The target was an acetyltransferase of the GNAT family, from Bacillota.

Target sequence: MVRVATVDDILEIEKIYNEILDYEEQTVSYTNWQKGLYPTVDYARSAIDNNTMFVGEDEDGIYGCVVLNSIQPKEYDNISWVTKAKSSEIMVIHTLCIRPSASGKGKAKIMMEFIEKYSKEQGYKVIRLDTYEGNIPAATLYPKIGYLYVGTTKFHFQNVIWEDLKCFEKSL

Starting nanobody sequence: QVQLQESGGGLVQPGGSLRLSCAASGSSISDYHLGWYRQPPGKQREWVATIDTDGDTRYADSVKGRFAISRDNAKNTVYLQMNDLKPEDTAVYYCNAQDYLLSSWGQGTQVTVSS

In silico complex, binder last:
Amino acid sequence: MVRVATVDDILEIEKIYNEILDYEEQTVSYTNWQKGLYPTVDYARSAIDNNTMFVGEDEDGIYGCVVLNSIQPKEYDNISWVTKAKSSEIMVIHTLCIRPSASGKGKAKIMMEFIEKYSKEQGYKVIRLDTYEGNIPAATLYPKIGYLYVGTTKFHFQNVIWEDLKCFEKSL
Amino acid sequence: QVQLQESGGGLVQPGGSLRLSCAASGSSISDYHLGWYRQPPGKQREWVATIDTDGDTRYADSVKGRFAISRDNAKNTVYLQMNDLKPEDTAVYYCNAQDYLLSSWGQGTQVTVSS
């Protein structure tokens, strides 16, 4: 199931972040994330305090997490989005994480199904998201579940990392 | 990081009105999504209203039509106009500012709606 995270989940979310960062350090980086910079426990705590952090959980425990809000990076202004909506009608998916040990088992799709249902129930009209261009698994998943690729924009993350982000949308 | 200070709370009778203010310092609010949350006695903190950088607003169903959030970027201040107040609106009200990564919170101001 997918549920709103609480402060009791902070340690497990941090563990998931560190597992992904450590895994990608030893293998290939699909996220382009940087240990010590992003994602961090402070990021998770802020999202929990705003009631915008969600966790996916099964019989083995928490397998993934995601942040959902209406905050769009400024670089989204460079994209010709197909669905026109007020910013308050746009749900943005941030920092979707699946624990490496749970990867490849359809868990991301389960979380995306929840996100779409939840967003529709909350009155949102469209979902927007981006992924690092080197994140081939993510860029493969989103079209399969009905997301439209709408463009790529450059992003200077925290004035440290330049990256190209592929942007996707789906009307609800 | 932006610092936030709420004011304007107090005791009011049912059906009355209050205007809360939240003064920001340390940074301009122009790049922040701003919000109000509240914590009723003995309950978890709950979302009340949000105003984004473009001025678009969202409200919790329990306050829709009675409360209005606004922002004045020139005065570095966000407001919550509360009308037709009910006893269930009694809570500590918190101002919130969010950017892409993190959020900041004020210290809270008490609103009490009682006869």

Every structure and binding effect here was computed, and none was measured.

## Design 1: His33Met/Leu101Asn

For His33Met/Leu101Asn, the predicted verdict on binding was strongly unfavorable. In the starting nanobody, our first working design, His33 in CDR1 rested against the target's Ile71, while Leu101 in CDR3 nestled among its Tyr38, Phe157 and Gln158. The variant could not be placed reliably on the target, and we could not tell which change was responsible. Neither was kept.

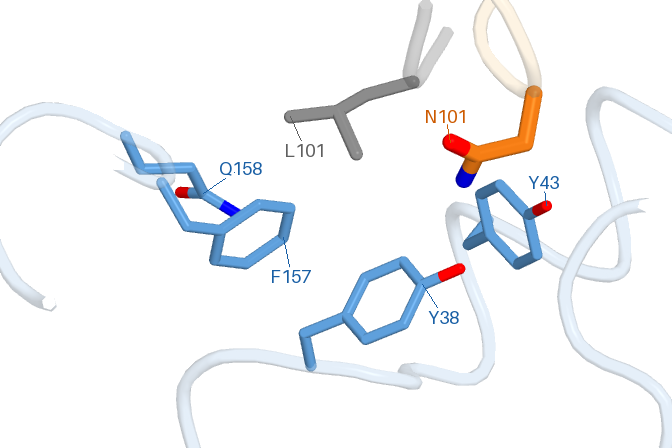
Leu101Asn is overlaid on the earlier pose, with the old side chain gray, the new one orange, and target Tyr38, Tyr43, Phe157 and Gln158 blue. Here and below, any dashes link polar atoms that lie close in one sampled model; only those that persist from model to model count as bonds in the text.

## Design 2: Leu101Ile/Ser103Arg

The Leu101Ile/Ser103Arg variant was predicted to bind far worse, and was dropped. The binder's Ser103, in CDR3, had hydrogen-bonded to target Asn50. Arginine may have been too large there, or isoleucine's branching may have fitted poorly at 101. With no dependable structure, both remained guesses.

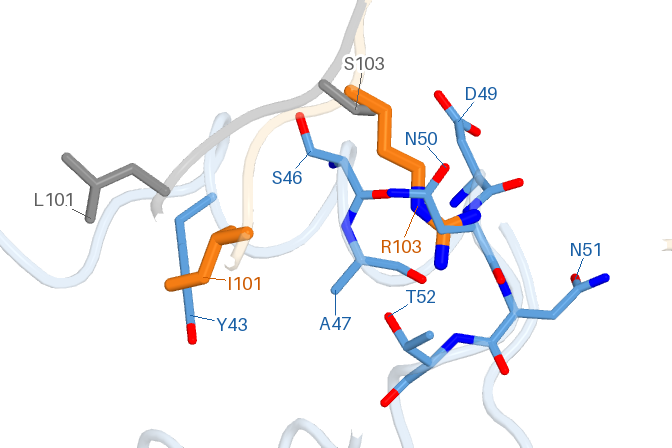
Leu101Ile/Ser103Arg is laid onto the earlier pose near target Tyr43, Ser46, Asp49 and Asn50.

## Design 3: Arg58Gln/Leu101Asn

With Arg58Gln/Leu101Asn in place, computed binding was much weaker, so the working design stood. Arg58 in CDR2 had hydrogen-bonded to the target backbone at Ser88 and Gln122 and leaned on Ser88 and Tyr124. No convincing complex emerged. Glutamine's shorter reach could have been the problem, as could a polar asparagine beside the target's aromatic rings.

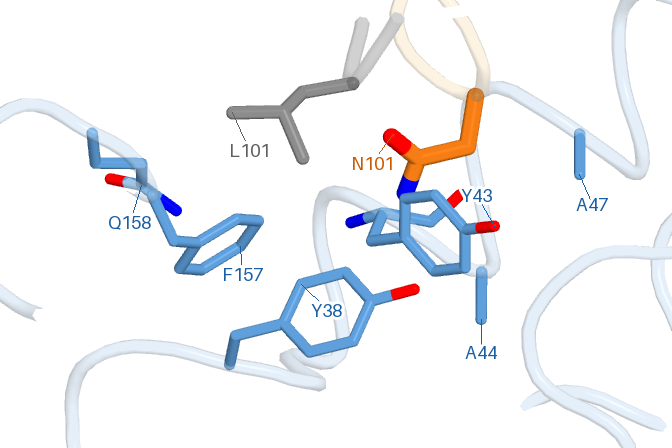
Leu101Asn is superimposed on the earlier pose beside target Tyr38, Tyr43, Phe157 and Gln158.

## Design 4: His33Val

In the His33Val variant, the binder's predicted hold was far weaker, and histidine stayed. Valine might seem a natural partner for the target's Ile71, yet the binder found no reliable position. Hydrophobicity alone apparently could not replace the reach or flat shape of the ring.

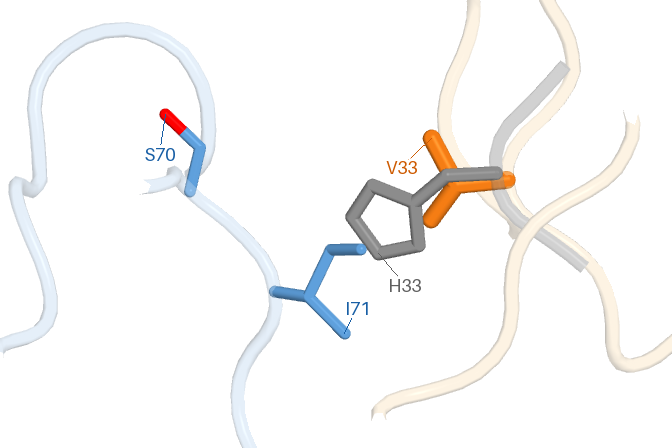
His33Val is shown with target Ser70 and Ile71.

## Design 5: Tyr100Trp

Built into the working design, Tyr100Trp greatly loosened predicted binding and was discarded. Tyr100 in CDR3 had lain against the target's Pro73, His94 and Phe155. The larger indole may not have fitted that space, though the modelled complex was too uncertain to show it.

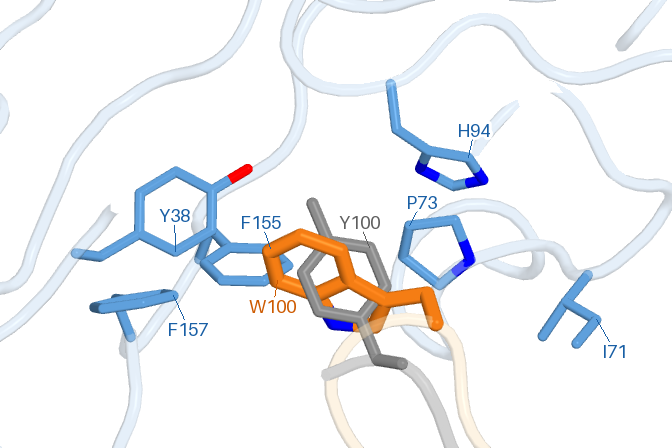
Tyr100Trp appears among target Pro73, His94, Phe155 and Phe157.

## Design 6: Tyr100Arg

For Tyr100Arg, the computed verdict on binding was favorable, and this became the working design. Arginine kept the contact with target Pro73 but gave up His94 and Phe155. Elsewhere, binder Leu101 picked up target Tyr43, while binder Asp31 lost its salt bridge to target Lys74. A flexible side chain perhaps let CDR3 settle better, but these contacts did not clearly explain the gain.

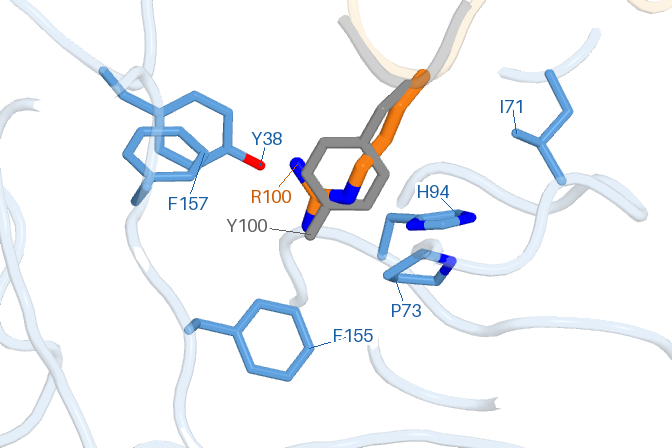
Tyr100Arg is shown with target Tyr38, Pro73, His94 and Phe155.

## Design 7: Leu101Asp

The Leu101Asp variant was predicted to bind worse, so leucine remained. It had fitted against the target's Tyr38, Tyr43, Phe157 and Gln158, whereas aspartate only grazed Tyr43, Ser46 and Gln158. Binder Arg100 gained contact with target Phe155, and binder Ser103 gained hydrogen bonds to target Ser46, without making up the loss. This isolated change suggested that the aromatic patch preferred a hydrophobic partner to a short, charged one.

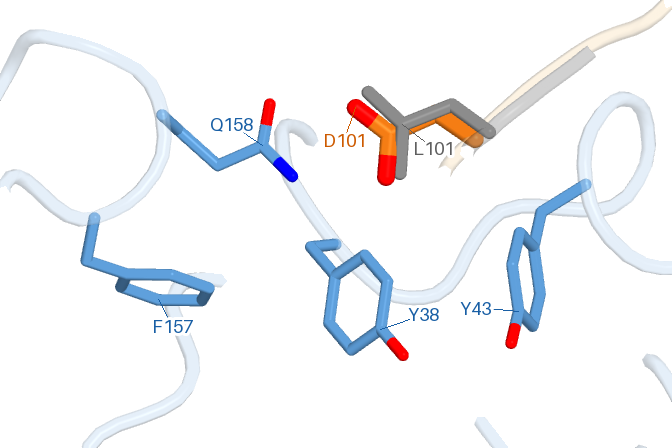
Leu101Asp is drawn with target Tyr38, Tyr43, Phe157 and Gln158.

## Design 8: Leu101Pro/Leu102Met

With Leu101Pro/Leu102Met in place, modelled binding was far weaker than for the working design, and both leucines were retained. Leu101 had covered the target's aromatic patch, and Leu102 had touched its Asp42. Proline restricts the backbone and may have distorted CDR3, but there was no trustworthy pose, and methionine could also have contributed.

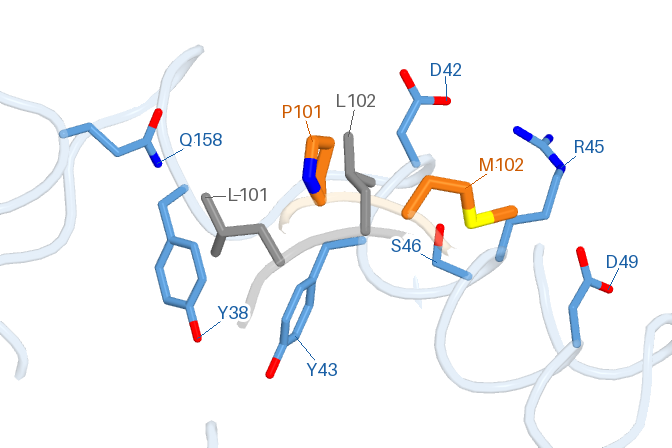
Leu101Pro/Leu102Met is overlaid on the earlier pose near target Tyr38, Asp42, Tyr43 and Gln158.

## Design 9: Arg58Asn/Gln98Glu

In the Arg58Asn/Gln98Glu variant, the computed hold on the target was much weaker, and the pair was set aside. Binder Arg58 had hydrogen-bonded to target Tyr124 and the backbone of Ser88 and Gln122. Gln98 in CDR3 had hydrogen-bonded to target Asn50 and touched Ile71. The variant's placement was unresolved. Asparagine may have fallen short, or glutamate, charged and lacking a side-chain hydrogen-bond donor, may have suited Asn50 poorly.

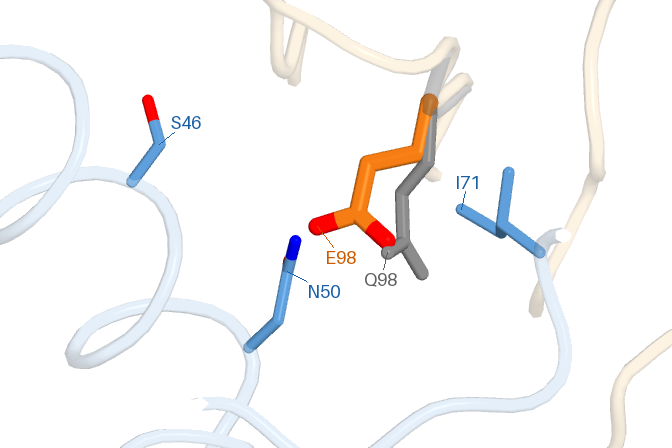
Gln98Glu is laid onto the earlier pose beside target Ser46, Asn50 and Ile71.

## Design 10: His33Tyr/Asp52Met

Introduced into the working design, His33Tyr/Asp52Met tightened predicted binding, and both changes were carried forward. Tyr33 kept the contact with target Ile71 and added a hydrogen bond to the backbone of Gln72. In CDR2, Asp52 had hydrogen-bonded to target Ser87, while Met52 instead stretched across Ser70, Ser87 and Ser88. Binder Asp56 lost its bond to the Ser87 backbone. Broader packing plausibly outweighed the lost polar contacts, though neither change could be credited alone.

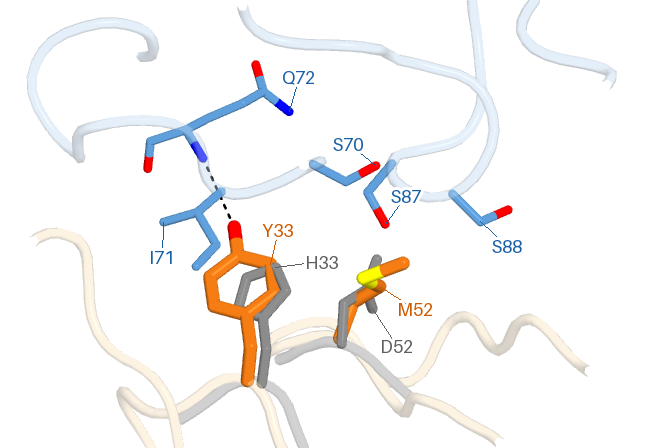
His33Tyr/Asp52Met is shown with target Ser70, Ile71, Gln72, Ser87 and Ser88.

## Design 11: Asp99Tyr/Ser103Thr

For Asp99Tyr/Ser103Thr, the predicted verdict was strongly unfavorable, and neither change survived. Asp99 in CDR3 had only brushed target Ile71, and tyrosine found no lasting partner. Thr103 kept the hydrogen bond to target Asn50 and added one to Ser46. Around them, however, binder Gln98, Leu101 and Leu102 lost their packing against target Asn50, Gln158 and Asp42, respectively. A local gain seemed to have come with a poorer fit along the loop.

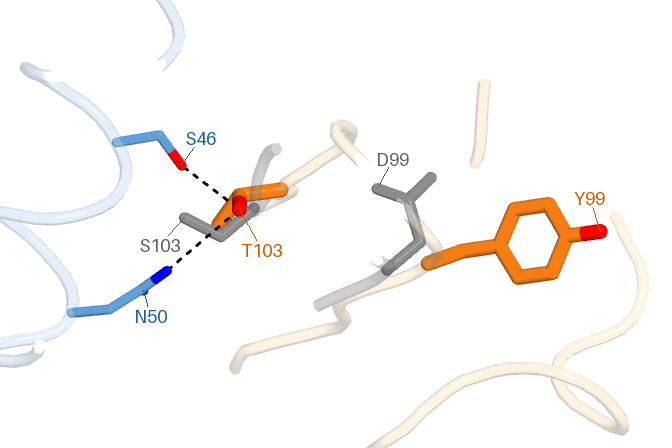
Asp99Tyr/Ser103Thr is drawn with target Ser46 and Asn50.

## Design 12: Thr57Asn/Arg100Gly

The Thr57Asn/Arg100Gly variant was computed to bind far worse and was rejected. Position 57 in CDR2 skimmed target Ser88 both before and after. In this working design, Arg100 made only glancing contact with target Tyr43, Ile71 and Pro73, and glycine still grazed Tyr43 and Ile71. The contacts did not explain so large a loss, although glycine may have made CDR3 too flexible.

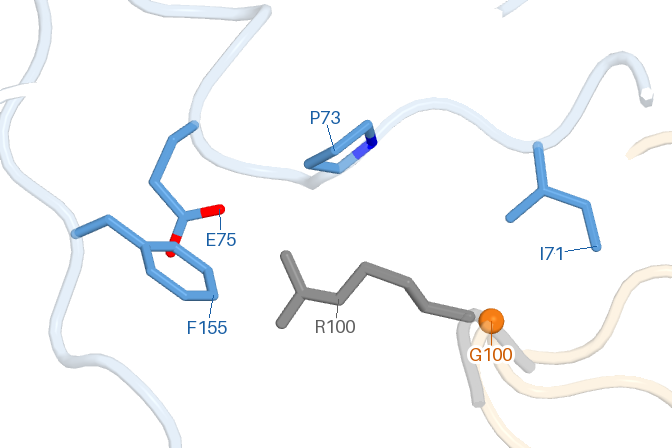
Arg100Gly appears with target Ile71, Pro73, Glu75 and Phe155.

## Design 13: Tyr33Phe

With Tyr33Phe in place, predicted binding was about the same, and the working design kept tyrosine. Phenylalanine lost the hydrogen bond to the target's Gln72 backbone but lay against Ser70 and Ile71. Binder Arg58 gained packing with target Ser88, while binder Gln98 lost it with Ile71. Taken with the valine result, this suggested that the ring mattered more than its hydroxyl.

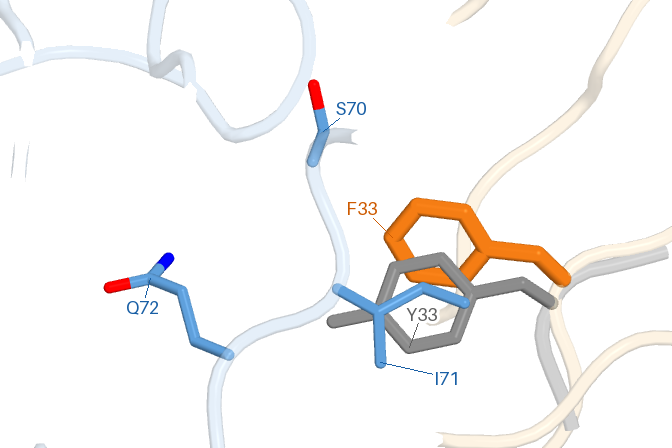
Tyr33Phe is shown beside target Ser70, Ile71 and Gln72.

## Design 14: Asp56Ser/Leu102Asn

In the Asp56Ser/Leu102Asn variant, the binder's predicted hold was stronger, and both changes joined the working design. Ser56 in CDR2 preserved aspartate's contact with target Lys86 and its hydrogen bonds to Ser88, but no longer packed against that serine, which binder Arg58 now did. Binder Asp54 settled against target Ser87, moving its hydrogen bond from the side chain to the backbone. Asn102 gave up leucine's contact with target Asp42 and found no stable replacement. A smaller, neutral residue at 56 may have helped CDR2 seat, but the changes were never tested separately.

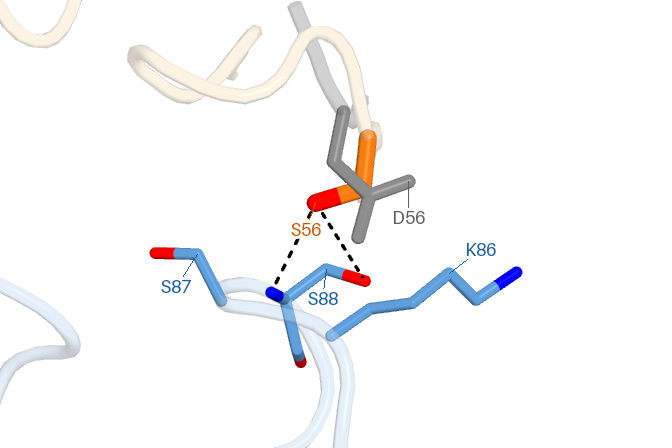
Asp56Ser is drawn with target Lys86, Ser87 and Ser88.

## Design 15: Arg58Tyr/Ser103His

Added to the working design, Arg58Tyr/Ser103His sharply loosened predicted binding and was not kept. Binder Arg58 had linked target Ser88, Gln122 and Tyr124, and Ser103 had hydrogen-bonded to target Asn50. Rigid rings may have been unable to reproduce either arrangement, but no credible pose was available to check.

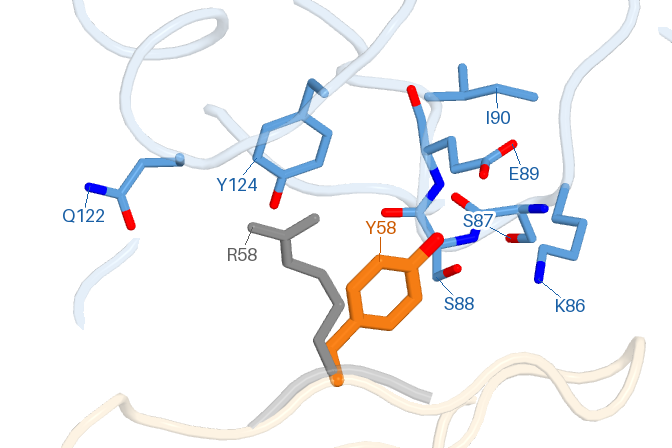
Arg58Tyr is overlaid on the earlier pose near target Ser88, Gln122 and Tyr124.

## What the target asked of a binder

The best design overall was design 14, carrying His33Tyr/Asp52Met/Asp56Ser/Tyr100Arg/Leu102Asn. It was predicted to bind far better than the start, with a confidently modelled interface.

Final sequence: QVQLQESGGGLVQPGGSLRLSCAASGSSISDYYLGWYRQPPGKQREWVATIMTDGSTRYADSVKGRFAISRDNAKNTVYLQMNDLKPEDTAVYYCNAQDRLNSSWGQGTQVTVSS

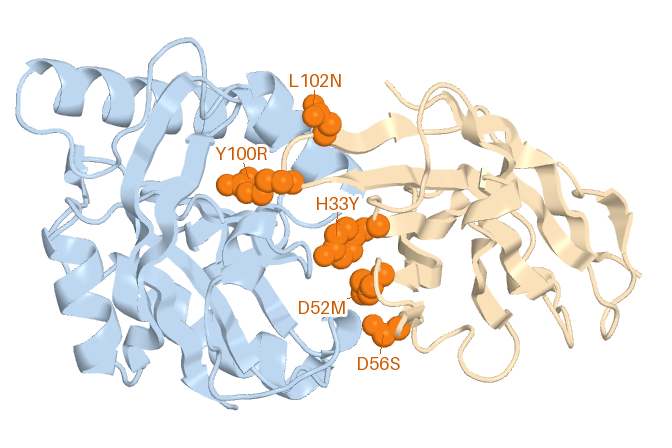
The final complex shows the target in pale blue, the binder in pale orange, and the side chains that differ from the start as orange spheres.

So what did the predictions favor? In CDR3, they favored leucine at 101, against the target's Tyr38, Tyr43, Phe157 and Gln158. Beside it they preferred arginine at 100, which in the final model hydrogen-bonded to target Tyr38, Tyr43 and His94. Leucine at 102 was dispensable.

In CDR1, they favored an aromatic ring at 33, over target Ile71. In CDR2, the preferred combination was methionine at 52 and serine at 56 along target Lys86 to Ser88, with the long Arg58 reaching Ser88, Gln122 and Tyr124.

The target's Asn50 remained a hub, hydrogen-bonded by binder Tyr37, Asn96 and Ser103 and flanked by Gln98 and Trp105. Keeping a small polar residue at 103 and arginine at 58 looked prudent, since every replacement fared badly, though always alongside another change.

The clearest things to avoid, each predicted to weaken binding on its own, were valine at 33, tryptophan at 100 and aspartate at 101.